Nanobody design against flavodoxin from Limosilactobacillus: round-by-round notes

The most distinctive feature of this site is a tyrosine in a short loop near the start of the target chain, which several parts of the binder reach at once. The target is flavodoxin from Limosilactobacillus, a small electron-transfer protein that carries a flavin cofactor. Everything said here about binding, structures and outcomes alike, comes from computational prediction and not from measurement.

Target sequence: MNTLILYDTLYGHNFELGNFIHQTLLPSAIFLSFKEALQVKLDSINLLILCPCTYGEGQLTAPEEKFYNYLCQFSVPRLVYYIAGVGDKNFGPAKFANAVNTFDHQLRQHGASPLASSLKIDYEDLPAAQQTVTDEITNFLRKGRDSNH

The binder is a nanobody of 126 residues, and its residues are numbered sequentially along the chain shown, not by an antibody scheme.

Starting binder sequence: QVQLQESGGGLVAAGGSLRLSCAASGNISNIIIVGWYRQAPGKERELVASITSEGIADYADSVKGRFTISRDNAKNTVYLAMASLKPEDTAVYYCAAADRDARHGSPSRPKGYNYWGQGTQVTVSS

Co-folded model of the target and the binder:
Amino acid sequence: MNTLILYDTLYGHNFELGNFIHQTLLPSAIFLSFKEALQVKLDSINLLILCPCTYGEGQLTAPEEKFYNYLCQFSVPRLVYYIAGVGDKNFGPAKFANAVNTFDHQLRQHGASPLASSLKIDYEDLPAAQQTVTDEITNFLRKGRDSNH
Amino acid sequence: QVQLQESGGGLVAAGGSLRLSCAASGNISNIIIVGWYRQAPGKERELVASITSEGIADYADSVKGRFTISRDNAKNTVYLAMASLKPEDTAVYYCAAADRDARHGSPSRPKGYNYWGQGTQVTVSS
């Protein structure tokens, strides 16, 4: 299983989430920022995990936009993905963690399959959200092992 | 170890314009975001606008379309251009900045900023 975990962060919350996933659940994954994402050939990746941040009027950051535009060049029918992004509910529902929606829509359009529904996390709820993320990823990994009897 | 100095406040008629400046000095290389807050008498301090070190701006709904936040990296200065000013904009305006030591906060809340200026008064007459 070739796994890539990407994060972008301002206050460190999405780094904390991505690092938790990496250290606790997927220690053999490649863990990089969105700024470094093009160092990895996407066609060598089976599982893509995104911890994107959202700023401005619900927009992607410049590194996230660069990766988004890179993804537009590919069909990825064998890629499985999961998106869990930390944001701030005080910016209102239109802006809150909207990068999660943007990447989810794009990955589906290019043929990828989610391992679970994407997760928008308020920064104050991050400890509880780590359990949700653990349950979703662990369930996916268990199904893979069970299919190999 | 970061000092913030606001300037540009004053008295202006309704419909007028002002430009606030926030000059940063000291250990500024690790600043991730600068915000403008305001506090009217008897009210809580509220976020007006913020701008990240990469130039991404955000605005409170009450000022969107009237105010513009910008930065000049060569001068280490963040500006708040205020247009179409209303009496309701009357407040002390504070510049605030955060570095990575503010990691448990968020740009929408005062506790997400660990450096504060002294404030500059903006008064909008009717």

The tyrosine is Tyr11 of the target. In the starting model it is covered by the binder's Ile32 and Ile33 from CDR1 and by Ala98, Ala102 and Pro107 from CDR3. Around it lie two more aromatic target residues, Tyr55 and Phe91, and a charged rim made of Asp88, Glu57, Glu124 and Lys95. The binder's Arg109 faces Glu124, and its CDR2 loop lies over Tyr55 and Phe91. Each round below compares a variant with the template, meaning the best design so far.

The first round tries D58S in CDR2. Asp58 lies against the target's Gly56 and Phe91 and forms a salt bridge with Lys95, but it also sits close to Glu57, which carries the same charge. Our calculations indicate that D58S favors complex formation with the target, so it becomes the template. Ser58 now touches Tyr55 and Gly56, and its side chain hydrogen-bonds to the backbone of Gly56. Nearby, the binder's Leu47 reaches Phe91 and the backbone of Tyr59 bonds to Glu57. Relief from the repulsion by Glu57 probably outweighs the lost salt bridge.

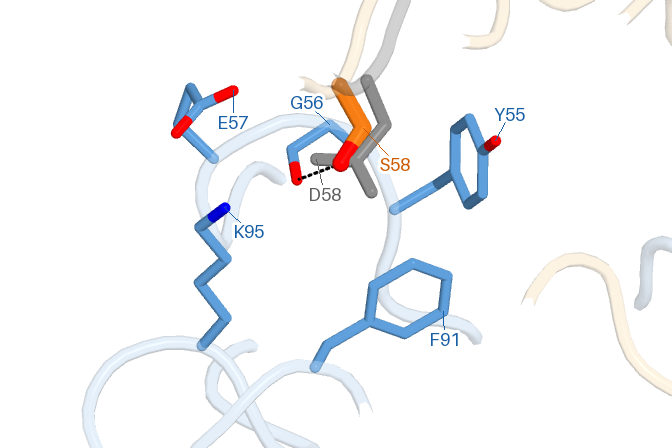
Close-up of D58S, with the old side chain in gray, the new one in orange and the target's Tyr55, Gly56, Glu57, Phe91 and Lys95 in blue. Here and below, any dashes link polar atoms that lie close in one sampled model; only those that persist from model to model count as bonds in the text.

Next comes H104G in CDR3. His104 only grazes the target's His13 and Tyr123. Incorporating H104G is predicted not to alter affinity appreciably, and the template stays as it is. Gly104 remains in the same light contact with both residues. The histidine side chain probably contributed little here, so little is lost with it.

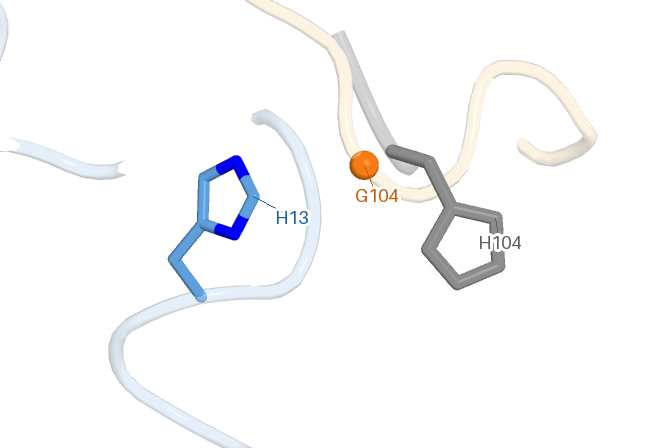
Close-up of H104G beside the target's His13.

This round pairs I56L in CDR2 with G105V in CDR3. Ile56 rests against the target's Tyr55 and Thr61, while the backbone of Gly105 hydrogen-bonds to His13. Introduced into this binder together, I56L + G105V is a severe predicted setback for binding, and the template is kept. The model no longer settles on a trustworthy placement, so there are no new contacts to read. Valine adds bulk where glycine had no side chain, which may be the trouble, but this round alone cannot separate the two replacements.

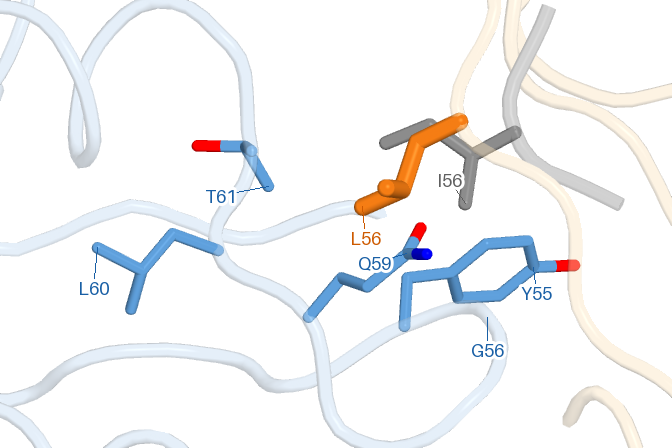
Close-up of I56L near the target's Tyr55, Gly56, Gln59, Leu60 and Thr61.

S108T is a small change in CDR3. Ser108 hydrogen-bonds to the target's Asp88 and Asn90 and lies against Phe91. Here's what S108T does to this binder: it keeps predicted affinity about unchanged, and the template stands. Thr108 retains both hydrogen bonds and the contact with Phe91, and it also touches Asp88 and Asn90 more closely, while Leu47 loses its hold on Phe91. Threonine keeps serine's hydroxyl and adds one methyl group, which probably explains why so little changes.

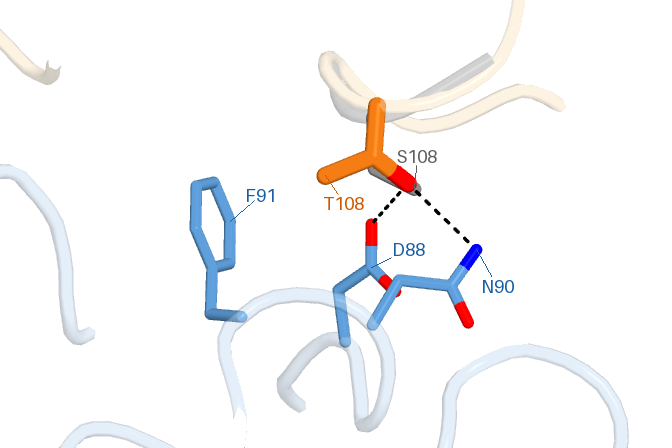
Close-up of S108T with the target's Asp88, Asn90 and Phe91.

Now A57T in CDR2 is combined with R103K in CDR3. Ala57 sits at the edge of the target's Gly56 and Glu57, and the Arg103 side chain brushes Tyr11 and His13. When A57T + R103K is modeled, the complex with the target is essentially unaffected, so the template does not change. Thr57 keeps the same faint contacts, Lys103 grazes only Tyr11, and the backbone of Ser108 gains a hydrogen bond to Asp88. Both positions are marginal in this model, and lysine keeps arginine's positive charge, so a small effect is plausible.

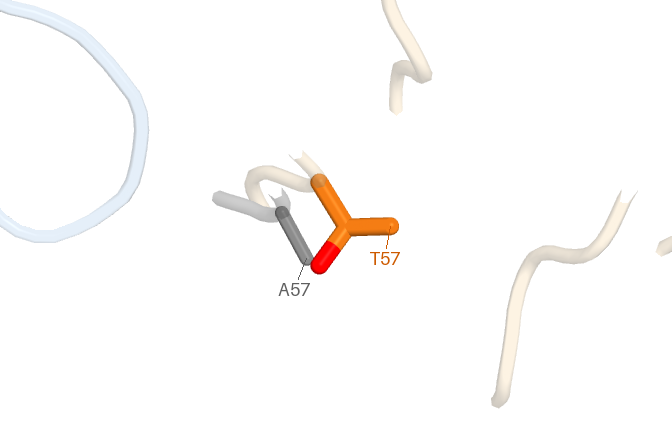
Close-up of A57T, with no target residue close enough to be drawn.

The next replacement is S50Q, in CDR2. Ser50 hydrogen-bonds to the target's Tyr55. Our calculations indicate that S50Q disfavors complex formation with the target, and the template is retained. Gln50 gives up that hydrogen bond and lies against Phe91 instead. Leu47 loses Phe91, Thr52 loses Leu10, and Ser58 loses its bond to the Gly56 backbone. A polar side chain is probably a poor partner for the aromatic Phe91.

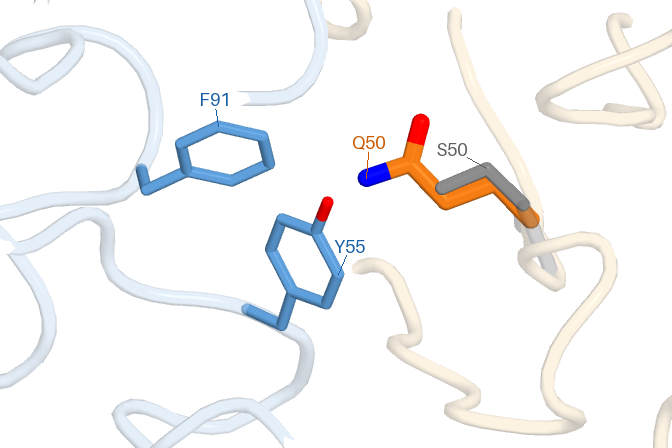
Close-up of S50Q with the target's Tyr55 and Phe91.

Two aromatic side chains arrive together in S58W + G112Y. Ser58 touches the target's Tyr55 and Gly56 and hydrogen-bonds to the Gly56 backbone, while Gly112, in CDR3, uses its own backbone to bond to Tyr11. Incorporating S58W + G112Y is predicted to reduce affinity greatly, and the template is left alone. No dependable pose emerges. Both replacements put a large ring where a small residue had been, so crowding is a reasonable suspicion, though the share of each is unknown.

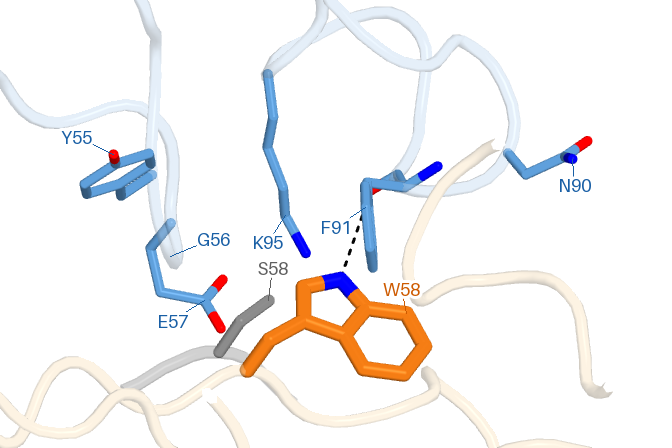
Close-up of S58W near the target's Tyr55, Gly56, Glu57, Asn90, Phe91 and Lys95.

The following round joins I33Q in CDR1 to R103D in CDR3. Ile33 is nestled against the target's Tyr11 and Tyr55, and Arg103 makes slight contact with Tyr11 and His13. Introduced into this binder, I33Q + R103D is a large predicted setback for binding, so the template remains. Again the model gives no reliable arrangement. Glutamine puts a polar group between two aromatic residues, and aspartate reverses a charge. Either could contribute, and the round does not tell them apart.

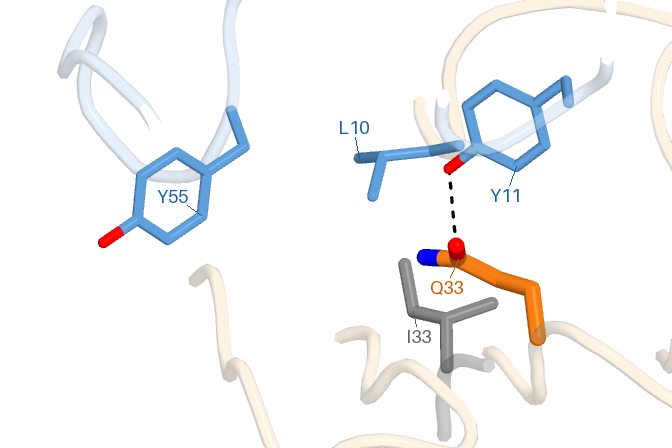
Close-up of I33Q with the target's Leu10, Tyr11 and Tyr55.

I56L and S108T return here as a pair. Ile56 still rests against the target's Tyr55 and Thr61, and Ser108 still bonds to Asp88 and Asn90 beside Phe91. Here's what I56L + S108T does to this binder: it raises predicted affinity, and the pair is carried into the template. Leu56 covers the same two residues as before, and Thr108 gains contact with Asp88 and Asn90. Meanwhile, Leu47 loses Phe91, and Arg109 loses its hydrogen bond to Asn90 and its salt bridge with Glu124. The listed contacts do not explain the gain. S108T alone was neutral, so leucine at 56 may help, or the two may work together.

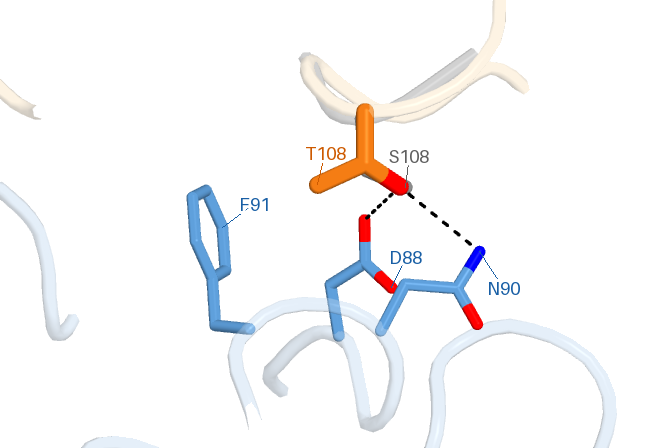
Close-up of S108T with the target's Asp88, Asn90 and Phe91.

S58I in CDR2 is now tested with R109S in CDR3. Ser58 lies against the target's Tyr55 and Gly56, and Arg109 is in loose contact with Asn90, Tyr123 and Glu124. When S58I + R109S is modeled, the complex with the target is strongly destabilized, and the template is unchanged. The binding mode is not reproduced with any confidence. One replacement swaps a small polar residue for a bulkier greasy one, and the other removes a positive charge near Glu124. Which matters more is not resolved.

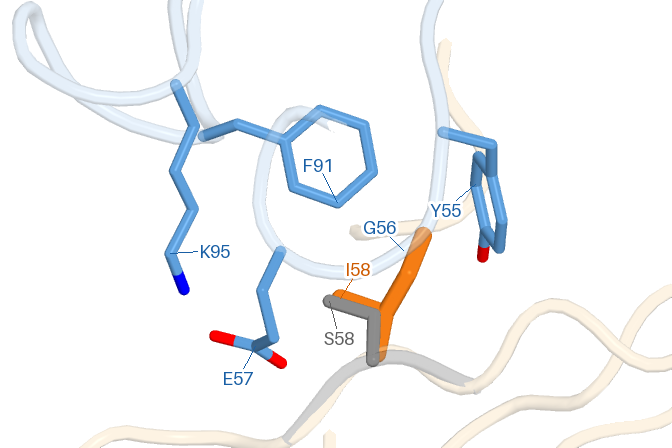
Close-up of S58I, laid onto the earlier design's pose, near the target's Tyr55, Gly56, Glu57, Phe91 and Lys95.

T52I in CDR2 comes with a second trial of H104G. Thr52 touches the target's Leu10 and Tyr55, and His104 skims His13, Glu16 and Tyr123. Our calculations indicate that T52I + H104G favors complex formation with the target, so both replacements enter the template. Ile52 stays on Leu10 and Tyr55, and the backbone of Gly104 now hydrogen-bonds to the backbone of Tyr11. Glu54 reaches Ala62, Leu56 reaches Gln59, and the Tyr59 backbone bonds to Lys95, while Ile32 loses Tyr11. Isoleucine is greasier than threonine and probably suits Leu10 and Tyr55 better, but the pair was not split on this template.

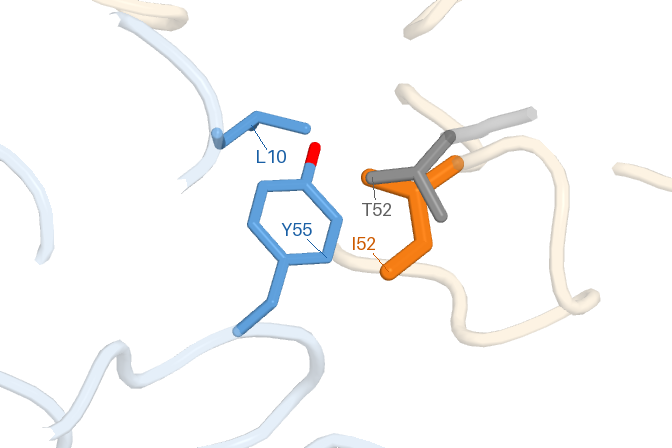
Close-up of T52I with the target's Leu10 and Tyr55.

L56Y changes the CDR2 residue that covers the target's Tyr55, Gly56 and Gln59. Incorporating L56Y is predicted to reduce affinity sharply, and the template is kept. Tyr56 does find partners, touching Tyr55 and Thr61 and hydrogen-bonding through its side chain to the backbone of Leu60 and Ala62. However, neighboring Glu54 loses its contacts with Thr61 and Ala62 and its own bond to the Ala62 backbone. The larger tyrosine probably displaces Glu54 at a net cost.

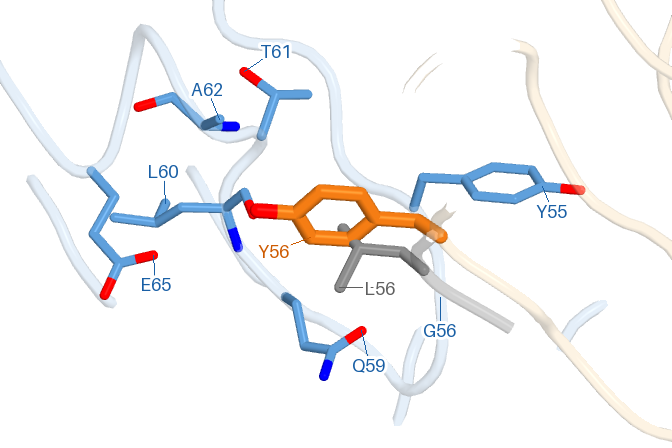
Close-up of L56Y near the target's Tyr55, Gly56, Gln59, Leu60, Thr61, Ala62 and Glu65.

I32V trims a CDR1 side chain that lies on the target's Leu10. Introduced into this binder, I32V is a predicted setback for binding, and the template does not move. Val32 still touches Leu10, and no other contact is reported to change. Valine is one carbon shorter, so it probably fills the space against Leu10 less well.

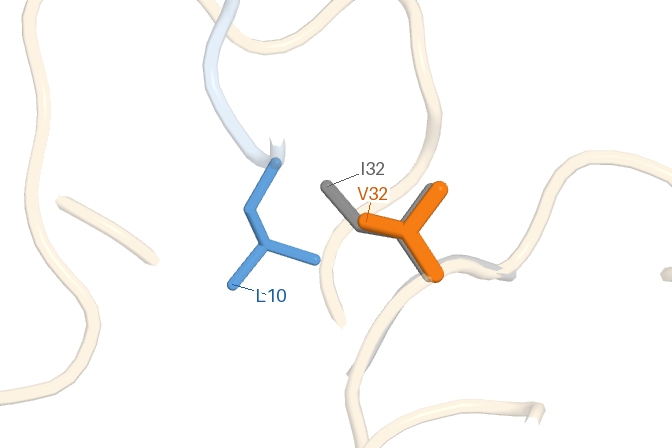
Close-up of I32V with the target's Leu10.

Position 50 comes up again with S50L. In the template, Ser50 hydrogen-bonds to the target's Tyr55. Here's what S50L does to this binder: it raises predicted affinity, and leucine joins the template. Leu50 gives up the bond to Tyr55 and lies against Phe91. Ile32 and Arg103 both gain contact with Tyr11, whereas Ile33 and Ser58 lose Tyr55 and Ala98 loses Tyr11. Glutamine reached the same phenylalanine without benefit, so the greasy character of leucine is probably what suits Phe91.

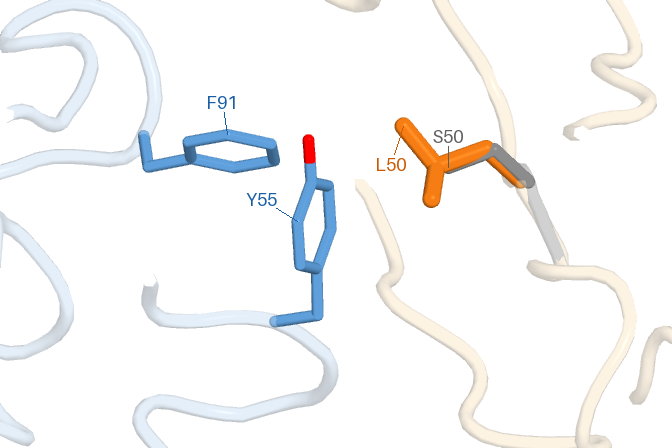
Close-up of S50L with the target's Tyr55 and Phe91.

R109Y replaces a CDR3 arginine that, in the current template, forms salt bridges with the target's Asp88 and Glu124 and lies against Asn90. When R109Y is modeled, the complex with the target is strongly destabilized, so the template stays. No believable pose is recovered. Tyrosine cannot supply the positive charge that faces these two acidic residues, which is the likely reason.

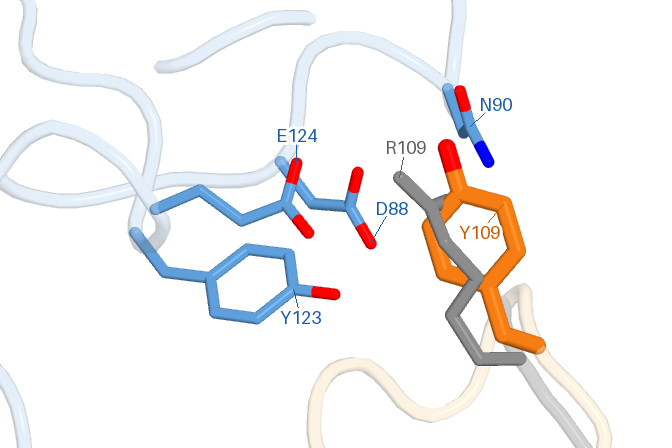
Close-up of R109Y, laid onto the earlier design's pose, with the target's Asp88, Asn90, Tyr123 and Glu124.

P107L concerns the CDR3 proline that sits against the target's Tyr11 and Phe91. Our calculations indicate that P107L strongly disfavors complex formation with the target, and the template is again retained. The placement of the binder becomes unreliable. Leucine is greasy too, so lost hydrophobicity is an unlikely cause. Proline's rigidity may help hold the loop in shape.

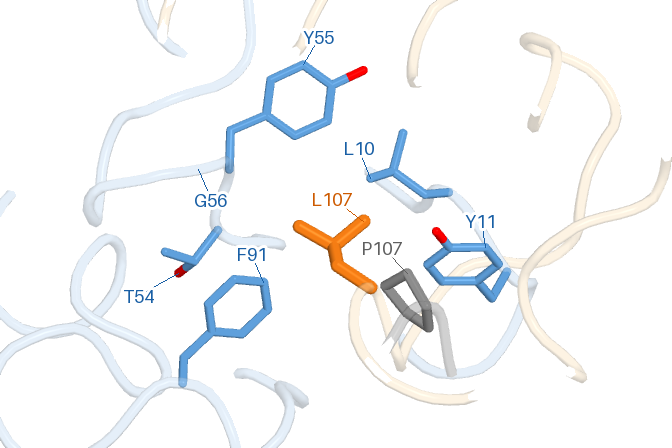
Close-up of P107L near the target's Leu10, Tyr11, Thr54, Tyr55, Gly56 and Phe91.

The best design overall is the template left after S50L. It carries S50L, T52I, I56L, D58S, H104G and S108T, and it is predicted to be far better than the starting binder.

Final binder sequence: QVQLQESGGGLVAAGGSLRLSCAASGNISNIIIVGWYRQAPGKERELVALIISEGLASYADSVKGRFTISRDNAKNTVYLAMASLKPEDTAVYYCAAADRDARGGSPTRPKGYNYWGQGTQVTVSS

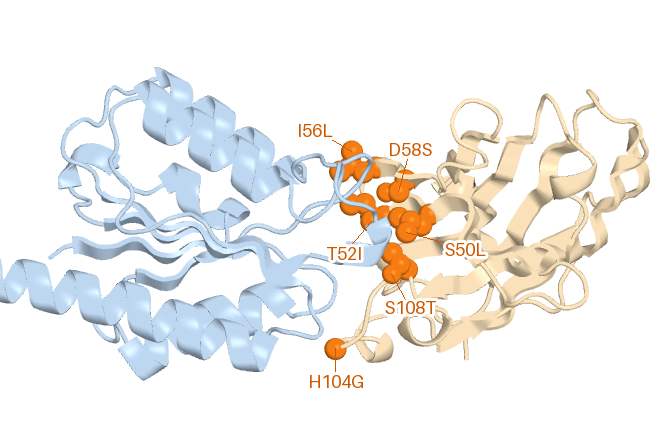
The whole final complex, with the target in pale blue, the binder in pale orange and the side chains that differ from the start as orange spheres.

Taken together, the predictions favor a binder that sets greasy, well-fitted side chains against the aromatic patch and keeps polar or charged ones for the rim. On the patch, Ile32 covers Leu10 and Tyr11, and even the trim to valine is costly. Ile33 covers Tyr11, and the one polar replacement there fails, although it was tested alongside R103D. Leucine suits position 50 against Phe91, where glutamine does not. Isoleucine at 52 and leucine at 56 both appear in improved pairs, so their individual shares remain uncertain, but tyrosine at 56 is clearly unfavorable.

Position 58 favors a small polar residue. Serine beats aspartate beside Glu57, and both bulky replacements fail, each in a pair. On the rim, position 109 needs a positive charge for Asp88 and Glu124, and position 108 needs a hydroxyl for Asp88 and Asn90, with serine and threonine nearly equivalent when compared directly.

CDR3 also depends on its backbone. The predictions favor keeping Pro107, and they favor leaving Gly105 and Gly112 alone, since their backbones bond to His13 and Tyr11 and both replacements there sit in failed pairs. G105V is the more suspect half of its pair, because I56L later appears in an improved one. Glycine at 104 is at least tolerated. The things to avoid are a negative charge beside Glu57, polar side chains facing the aromatic residues, and added bulk where the binder fits closely.